Substitutions in a minibinder against an elongation factor EFG domain-containing protein

The target is an elongation factor EFG domain-containing protein from Candidatus Lokiarchaeota archaeon.

Target sequence: MILICIEFSPFGEMVEIDAQLVLLEPIYQTTIQIPPELIKKALNLLAKYQLKVNKVFQDNEYQTLIDFFMPVRYAMDFTEDIRNKTSGRAFWQNIFHSFQPVPSDIMDTIISDIRFRKGLSW

Starting binder sequence: RNRIRITIRIEGIRIRVEVPEPERPGEPVLYRAIATVEDEETGEVEEIPVLVLVRKERRNDRIRVVILIPEGDPPTDEDIAMMRRLINQ

This is the structural model for those sequences.
């Protein structure tokens, strides 16, 4: 999910803006809850997505909580992967955290995705 | 009545969309729009559907615009909620 946010004064009929300065993506604060014996599988999955752990906390002998930030664009794939890696024993919660500038290294992917939407209708 | 043409440049393409200028400050207004995507090298032009959320600020008459370019499936209520969060920041 990619958002463009611009603000301008209503002088004139035209505004031209460099999108690199105004492309934003939403970030989730995600908490996953898993049995303690699956913590290494969960941490390996975070590493696959290059996600940094904020906090790991063992709530009791049956549950460990892992807290991290994740771009919303990862959420669907990550959710499917964690469900598969944990055989359905993971629970998760995504809470909106912030908007962050889109990393410049994915810009070509964003442009390609925009061109691919040709002919879509809603 | 007045329309604003917004051009957004992203490395090698230009995205253009028109939105009505809000007459009064108030709640954001959501529009379905067709944006044009122009390749700057070839001049090819394509059309894509977008959602546009527009608000006029009370204090300074500035206009804030949030544009969603969907990634395939139609926009969801959550996508619209994200647009509303962003325009209100």

All structures and changes in binding described here are computed predictions, and none has been confirmed by measurement.

1. Leu86, in the binder's helix, packs against target Leu3, Cys5, Leu24 and Phe99. What happens to affinity when L86V is introduced into the starting binder, the initial parent sequence? Prediction: Affinity falls sharply. No reliable bound structure emerges. Valine is shorter and branches near the backbone, so it may both underfill this hydrophobic patch and strain the helix. The parent sequence is kept.

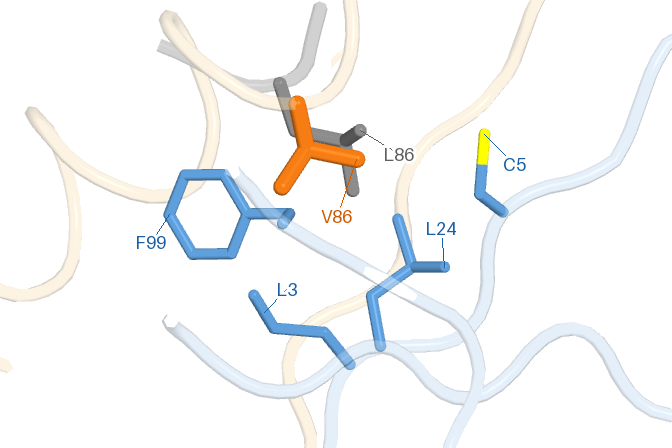
L86V beside target Leu3, Cys5, Leu24 and Phe99, with the old side chain gray, the new one orange and target residues blue. The close-ups each come from a single predicted structure, whose polar contacts are dashed; the description keeps to bonds found in a majority of the models.

2. Binder loop residue Glu71 hydrogen-bonds to the backbone of target Met1, and both packs against target Arg117 and bonds to it through its own backbone. How would you characterise the outcome of E71D? Prediction: Impaired binding. Asp71 only grazes these partners. The charge is the same, so the shorter reach is the likely cause. Glu71 stays.

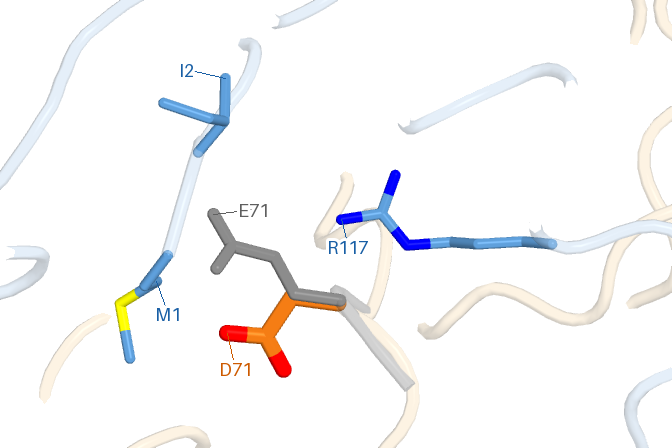
E71D with target Met1, Ile2 and Arg117.

3. Ala33, in the binder's third strand, has no lasting contact with the target. If A33I were the only difference from the parent sequence, would binding remain the same? Prediction: Yes, about the same. Binder Ile6 picks up target Phe8, but Ile33 itself stays clear of the interface, where its added bulk presumably matters little. It is not adopted.

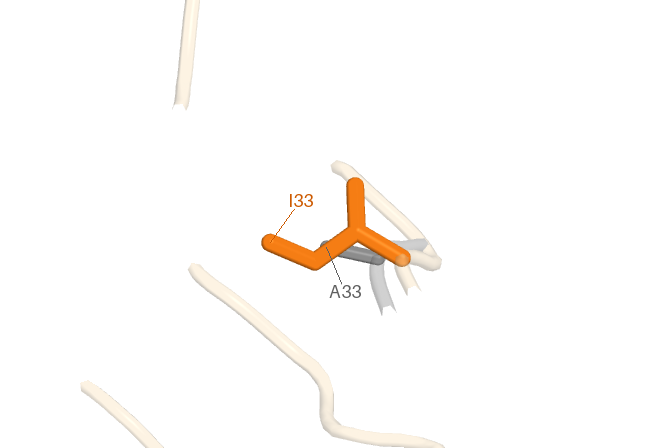
A33I, with no target residue close enough to be drawn.

4. Binder Ile6, in the first strand, rests on the target's own Ile6, while binder Leu68, in the fifth, touches target Met1 and Leu3. By your best estimate, does I6K/L68K strengthen, weaken or preserve binding? Prediction: Strengthens, by this estimate. Lys6 packs on target Ile6, Phe8 and Glu13 and hydrogen-bonds to the Gly12 backbone, while Lys68 keeps leucine's partners. Binder Val66 and Met83 gain target Leu3, though binder Arg5 loses its backbone bonds to the target. Lysine's long stem can pack while its tip reaches polar groups, which may help, but neither substitution is tested alone. This variant becomes the parent sequence.

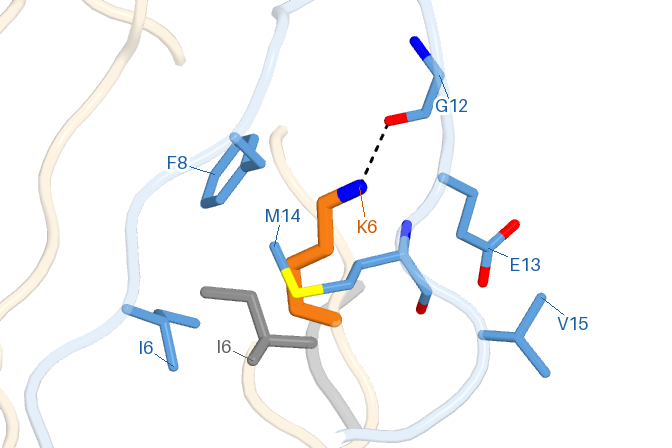
I6K with target Ile6, Phe8, Gly12, Glu13, Met14 and Val15.

5. Binder Arg55, in the fourth strand, makes no steady target contact, and Lys68 lies against target Met1 and Leu3. Does the R55K/K68V variant bind less well than the parent sequence? Prediction: Yes, far less well. The complex cannot be modelled with confidence. Short, branched valine may fit position 68 less well than leucine or lysine, though R55K could also contribute. Both are discarded.

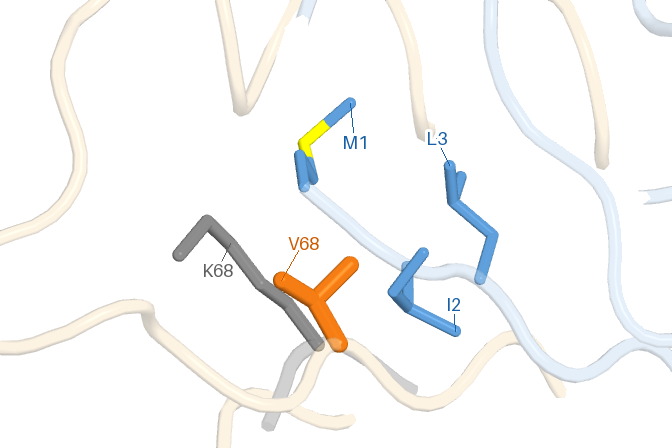
K68V with target Met1, Ile2 and Leu3.

6. Binder Pro49, in the fourth strand, began against target Leu120 and Trp122. Lys68 touches target Met1 and Leu3, and Arg85, in the helix, lies on target Phe96 and Phe99. What happens to affinity with P49M/K68I/R85Y? Prediction: Affinity drops steeply. No dependable binding arrangement is found. Isoleucine branches near the backbone as valine does, hinting at a shape problem at position 68, but the other substitutions also disturb contact sites. The parent sequence stands.

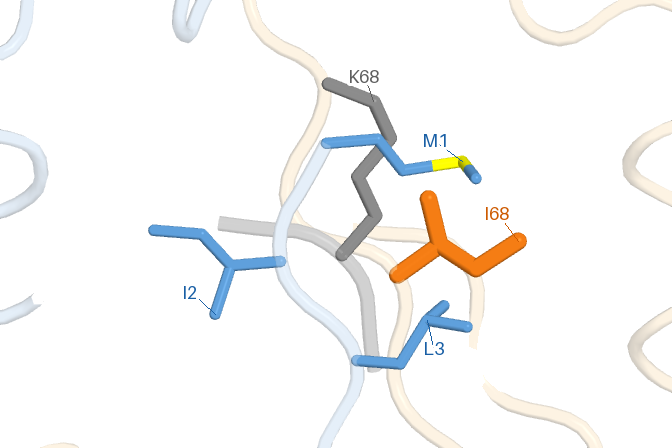
K68I with target Met1, Ile2 and Leu3.

7. Glu78, in the binder's helix, only brushes target Tyr28. How would you describe the outcome of E78L? Prediction: Improved binding. Leu78 packs against target Met1, which binder Lys68 releases, and binder Glu71 now packs on target Ile2. Leucine probably suits this largely nonpolar corner better than a carboxylate does. E78L joins the parent sequence.

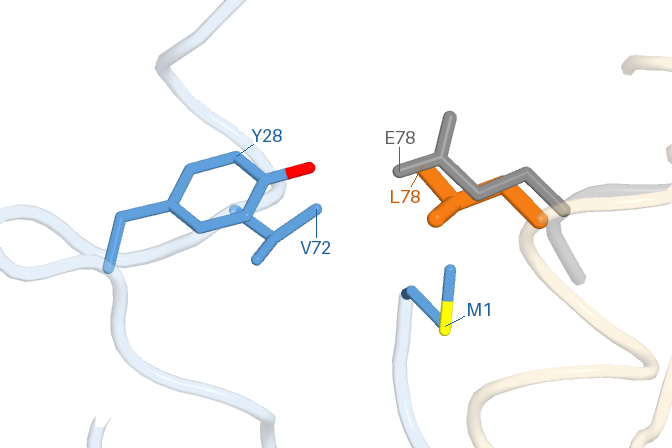
E78L with target Met1, Tyr28 and Val72.

8. In the binder's first strand, Ile4 touches target Phe8, and Ile10 touches target Ala19 and Ile111. Arg16, in the second strand, has no regular target partner. If I4V/I10P/R16H were the only difference from the parent sequence, would binding remain the same? Prediction: No, it would decrease greatly. No trustworthy complex results. Proline is a plausible cause, since it lacks a backbone NH and could distort the strand beside binder Arg9, which pairs with the target backbone. The effects cannot be separated, and none of the substitutions is kept.

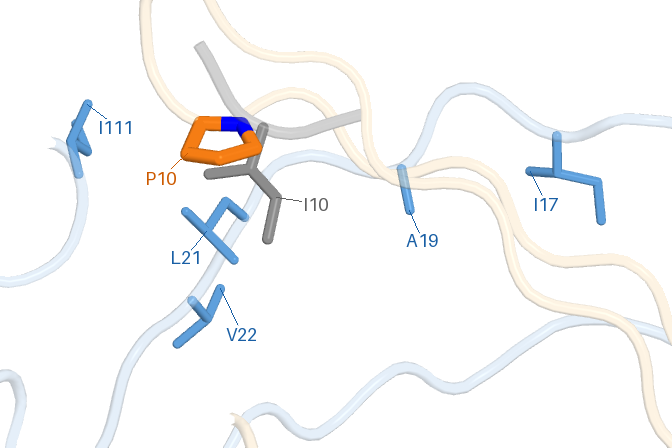
I10P with target Ile17, Ala19, Leu21, Val22 and Ile111.

9. Binder Arg85 lies against the rings of target Phe96 and Phe99. Would you estimate that R85A strengthens, weakens or preserves binding? Prediction: Weakens it. Ala85 reaches only Phe99, while binder Leu78 loses target Met1 and binder Gln89 loses Phe99. Arginine's long chain and flat, charged tip suit aromatic surfaces and may help seat the whole helix. Arg85 is retained.

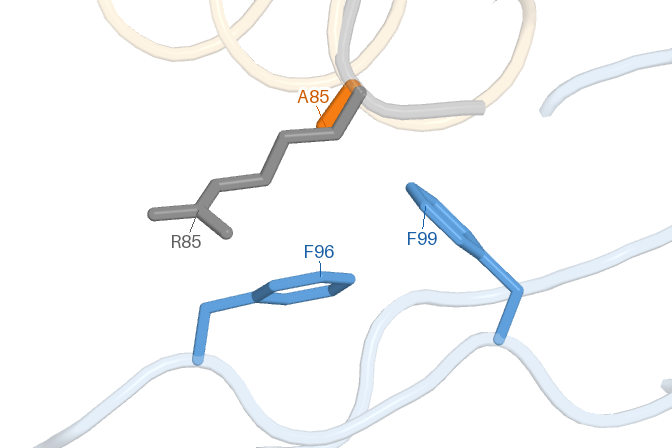
R85A with target Phe96 and Phe99.

10. Binder Glu46, in the fourth strand, skims target Ile114, Lys118, Gly119 and Leu120, and Arg85 covers target Phe96 and Phe99. Does the E46D/R85H variant bind less well than the parent sequence? Prediction: Yes, much less well. Asp46 and binder Glu44 form salt bridges with target Arg117, but His85 touches only Phe96. Binder Leu78 loses target Met1, and binder Arg62 loses target Phe8 and its bond to the Glu7 backbone. Histidine, like alanine, may be too short to span both rings, although E46D could share responsibility. Neither is carried forward.

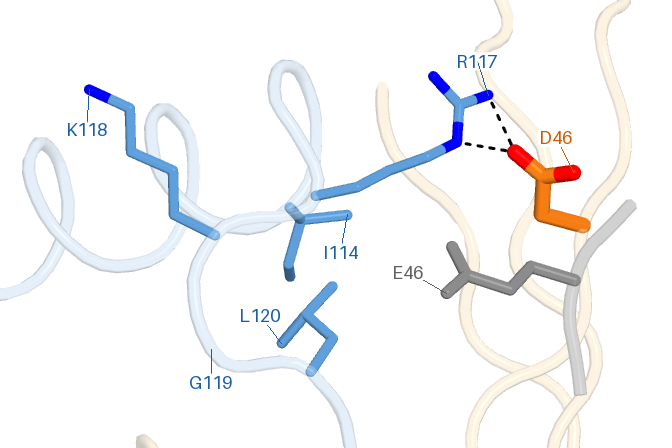
E46D with target Ile114, Arg117, Lys118, Gly119 and Leu120.

11. Binder Leu86 still sits among target Leu3, Cys5, Leu24 and Phe99. What happens to affinity when L86A is introduced? Prediction: Affinity falls. Ala86 keeps only Phe99, and binder Val66 loses target Cys5, amid scattered gains and losses elsewhere. The patch is probably left underfilled. Valine's larger predicted penalty, in an earlier parent sequence, suggests that shape or helix preference matters alongside size. Leu86 stays.

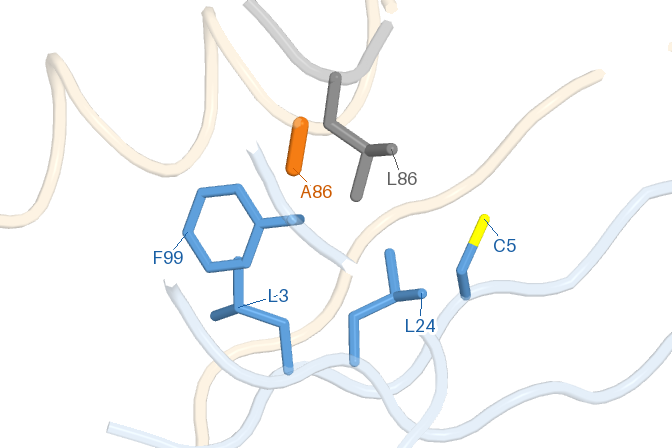
L86A with target Leu3, Cys5, Leu24 and Phe99.

12. Glu57, in the binder's fourth strand, sits near the like charge of target Glu7. How would you characterise the outcome of E57Q? Prediction: Essentially unchanged binding. Gln57 hardly meets Glu7. The repulsion it removes may be weak, perhaps because binder Arg62 and Arg64 already offset that target charge. The parent sequence remains as it is.

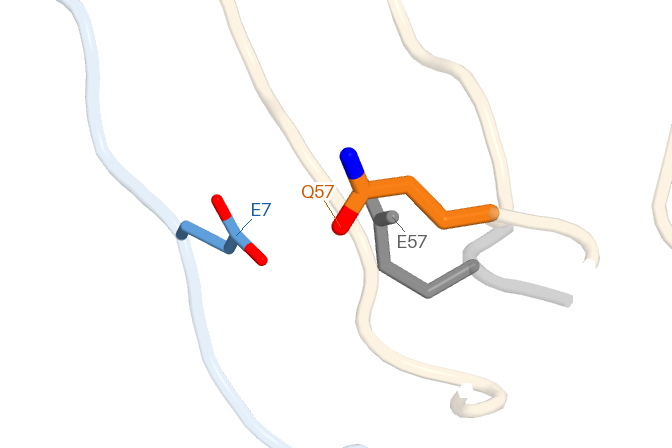
E57Q with target Glu7.

13. Met83, in the binder's helix, packs against target Leu3. If M83Q were the only difference from the parent sequence, would binding remain the same? Prediction: No, it would decrease markedly. The variant has no convincing bound structure. Glutamine is similar in length but polar, and may be costly to bury against Leu3 or the binder's own core. Met83 is kept.

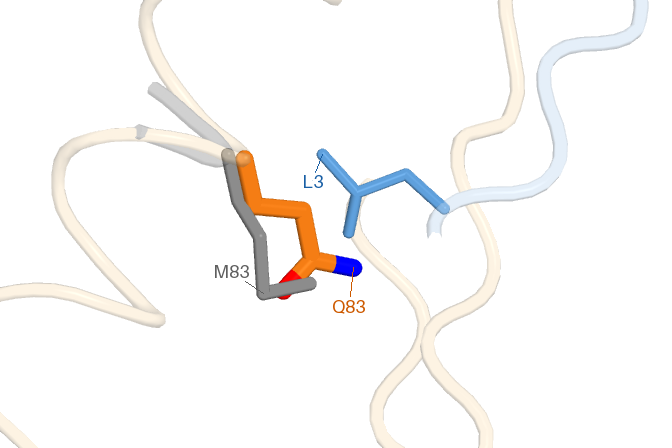
M83Q with target Leu3.

14. In the binder's fifth strand, Ile63 pairs with the backbone of target Phe8 and packs on Phe8 and Pro10, while Ile67 pairs with the backbone of target Ile4. What is your best estimate for I63V/I67V: stronger, weaker or preserved binding? Prediction: Roughly preserved. Val63 gives up the packing, and binder Arg62 loses its bond to the target Glu7 backbone, but both valines maintain the strand pairing. These positions seem to contribute mainly through their backbones. The variant is not adopted.

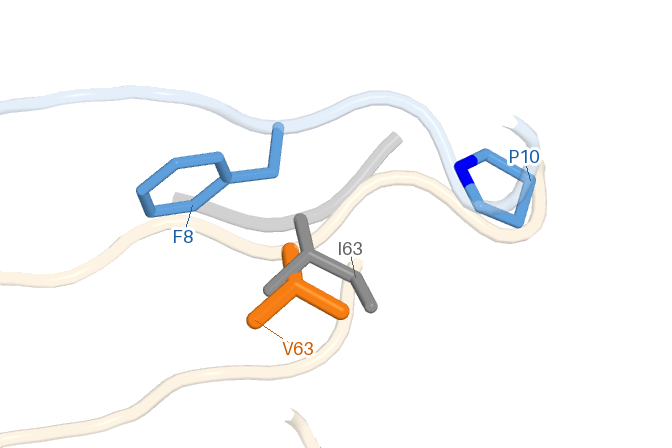
I63V with target Phe8 and Pro10.

15. In the binder's fourth strand, Val50 grazes target Trp122 and Lys56 has no consistent target contact. Met82, in the helix, touches target Met1, Pro26, Phe96 and Phe99. Does the V50M/K56R/M82F variant bind less well than the parent sequence? Prediction: No, it binds better. Phe82 packs on target Met1, Pro26, Tyr28, Val72 and Phe96, whereas Met50 and Arg56 make only glancing contact. Binder Ile69 gains backbone pairing with target Ile2, and binder Glu46 a salt bridge with target Arg115, though some contacts lapse elsewhere. A broad ring filling a hydrophobic hollow is a plausible explanation, but M82F is not tested alone. All three enter the parent sequence.

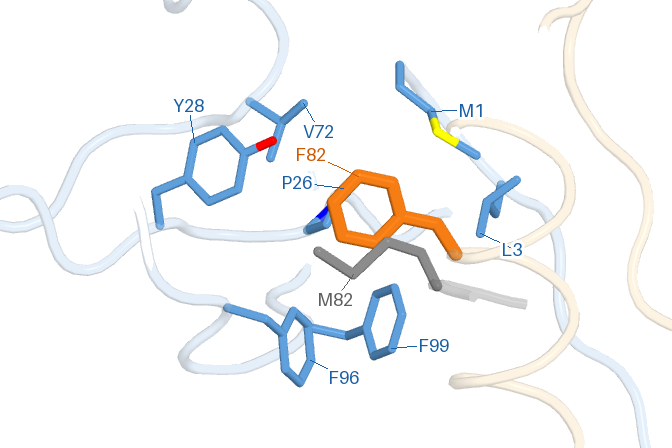
M82F with target Met1, Leu3, Pro26, Tyr28, Val72, Phe96 and Phe99.

16. Binder Lys6 packs on target Ile6 and Phe8 and now hydrogen-bonds to the Met14 backbone. Binder Arg32, in the third strand, and Pro49 both touch target Trp122. What happens to affinity with K6I/R32I/P49V? Prediction: Affinity falls a long way. The binder cannot be placed reliably. Isoleucine cannot make lysine's side-chain hydrogen bond, but the starting binder accommodated Ile6, so disruption around Trp122 may matter more. The parent sequence is kept.

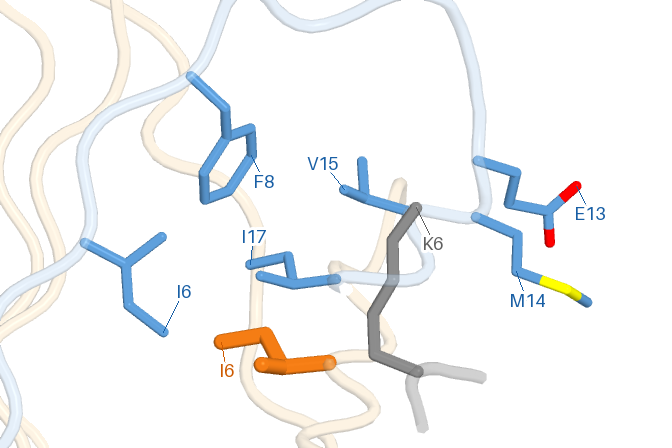
K6I with target Ile6, Phe8, Glu13, Met14, Val15 and Ile17.

The best design overall is variant 15, which carries I6K/V50M/K56R/L68K/E78L/M82F. It has a confidently modelled interface and is predicted to bind far better than the starting binder.

Final binder sequence: RNRIRKTIRIEGIRIRVEVPEPERPGEPVLYRAIATVEDEETGEVEEIPMLVLVRRERRNDRIRVVIKIPEGDPPTDLDIAFMRRLINQ

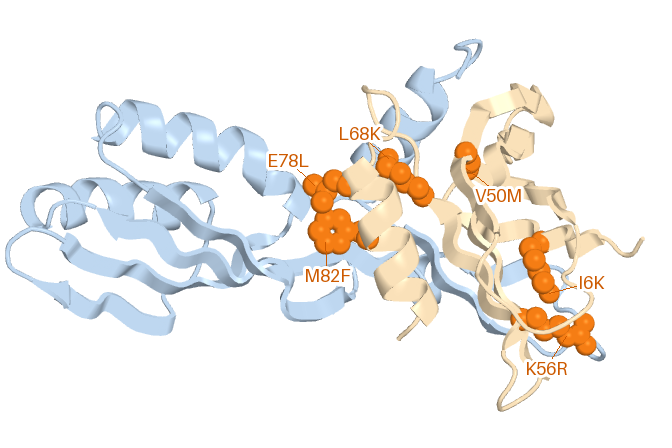
The final complex, with the target pale blue, the binder pale orange and side chains that differ from the start as orange spheres.

The predictions favor a binder that pairs backbones with the target and covers its hydrophobic patches. Binder Thr7 and Arg9 pair with target Val15, Ile17 and Ala19, while binder positions 63, 65, 67 and 69 pair with target Phe8, Ile6, Ile4 and Ile2. Isoleucine or valine serves at 63 and 67. On the binder's helix, the favored residues are nonpolar Leu78, Met83 and Leu86 around target Met1 and Leu3, and a long Arg85 across target Phe96 and Phe99. Glu71 supplies the reach to bond with the target Met1 backbone. Aromatic Phe82 and the lysines at 6 and 68 are also favored, though only as parts of combinations. Further out, binder Arg32, Pro49 and Leu51 meet target Trp122, and salt bridges engage target Glu7, Glu16 and Arg115.

The predictions disfavor shortening binder positions 71, 85 or 86, or placing polar glutamine at 83. Valine or isoleucine at 68, proline at 10 and replacement of Pro49 also warrant caution, although each appears only alongside other substitutions. Adding a salt bridge or removing a like-charge pair does not guarantee a predicted gain.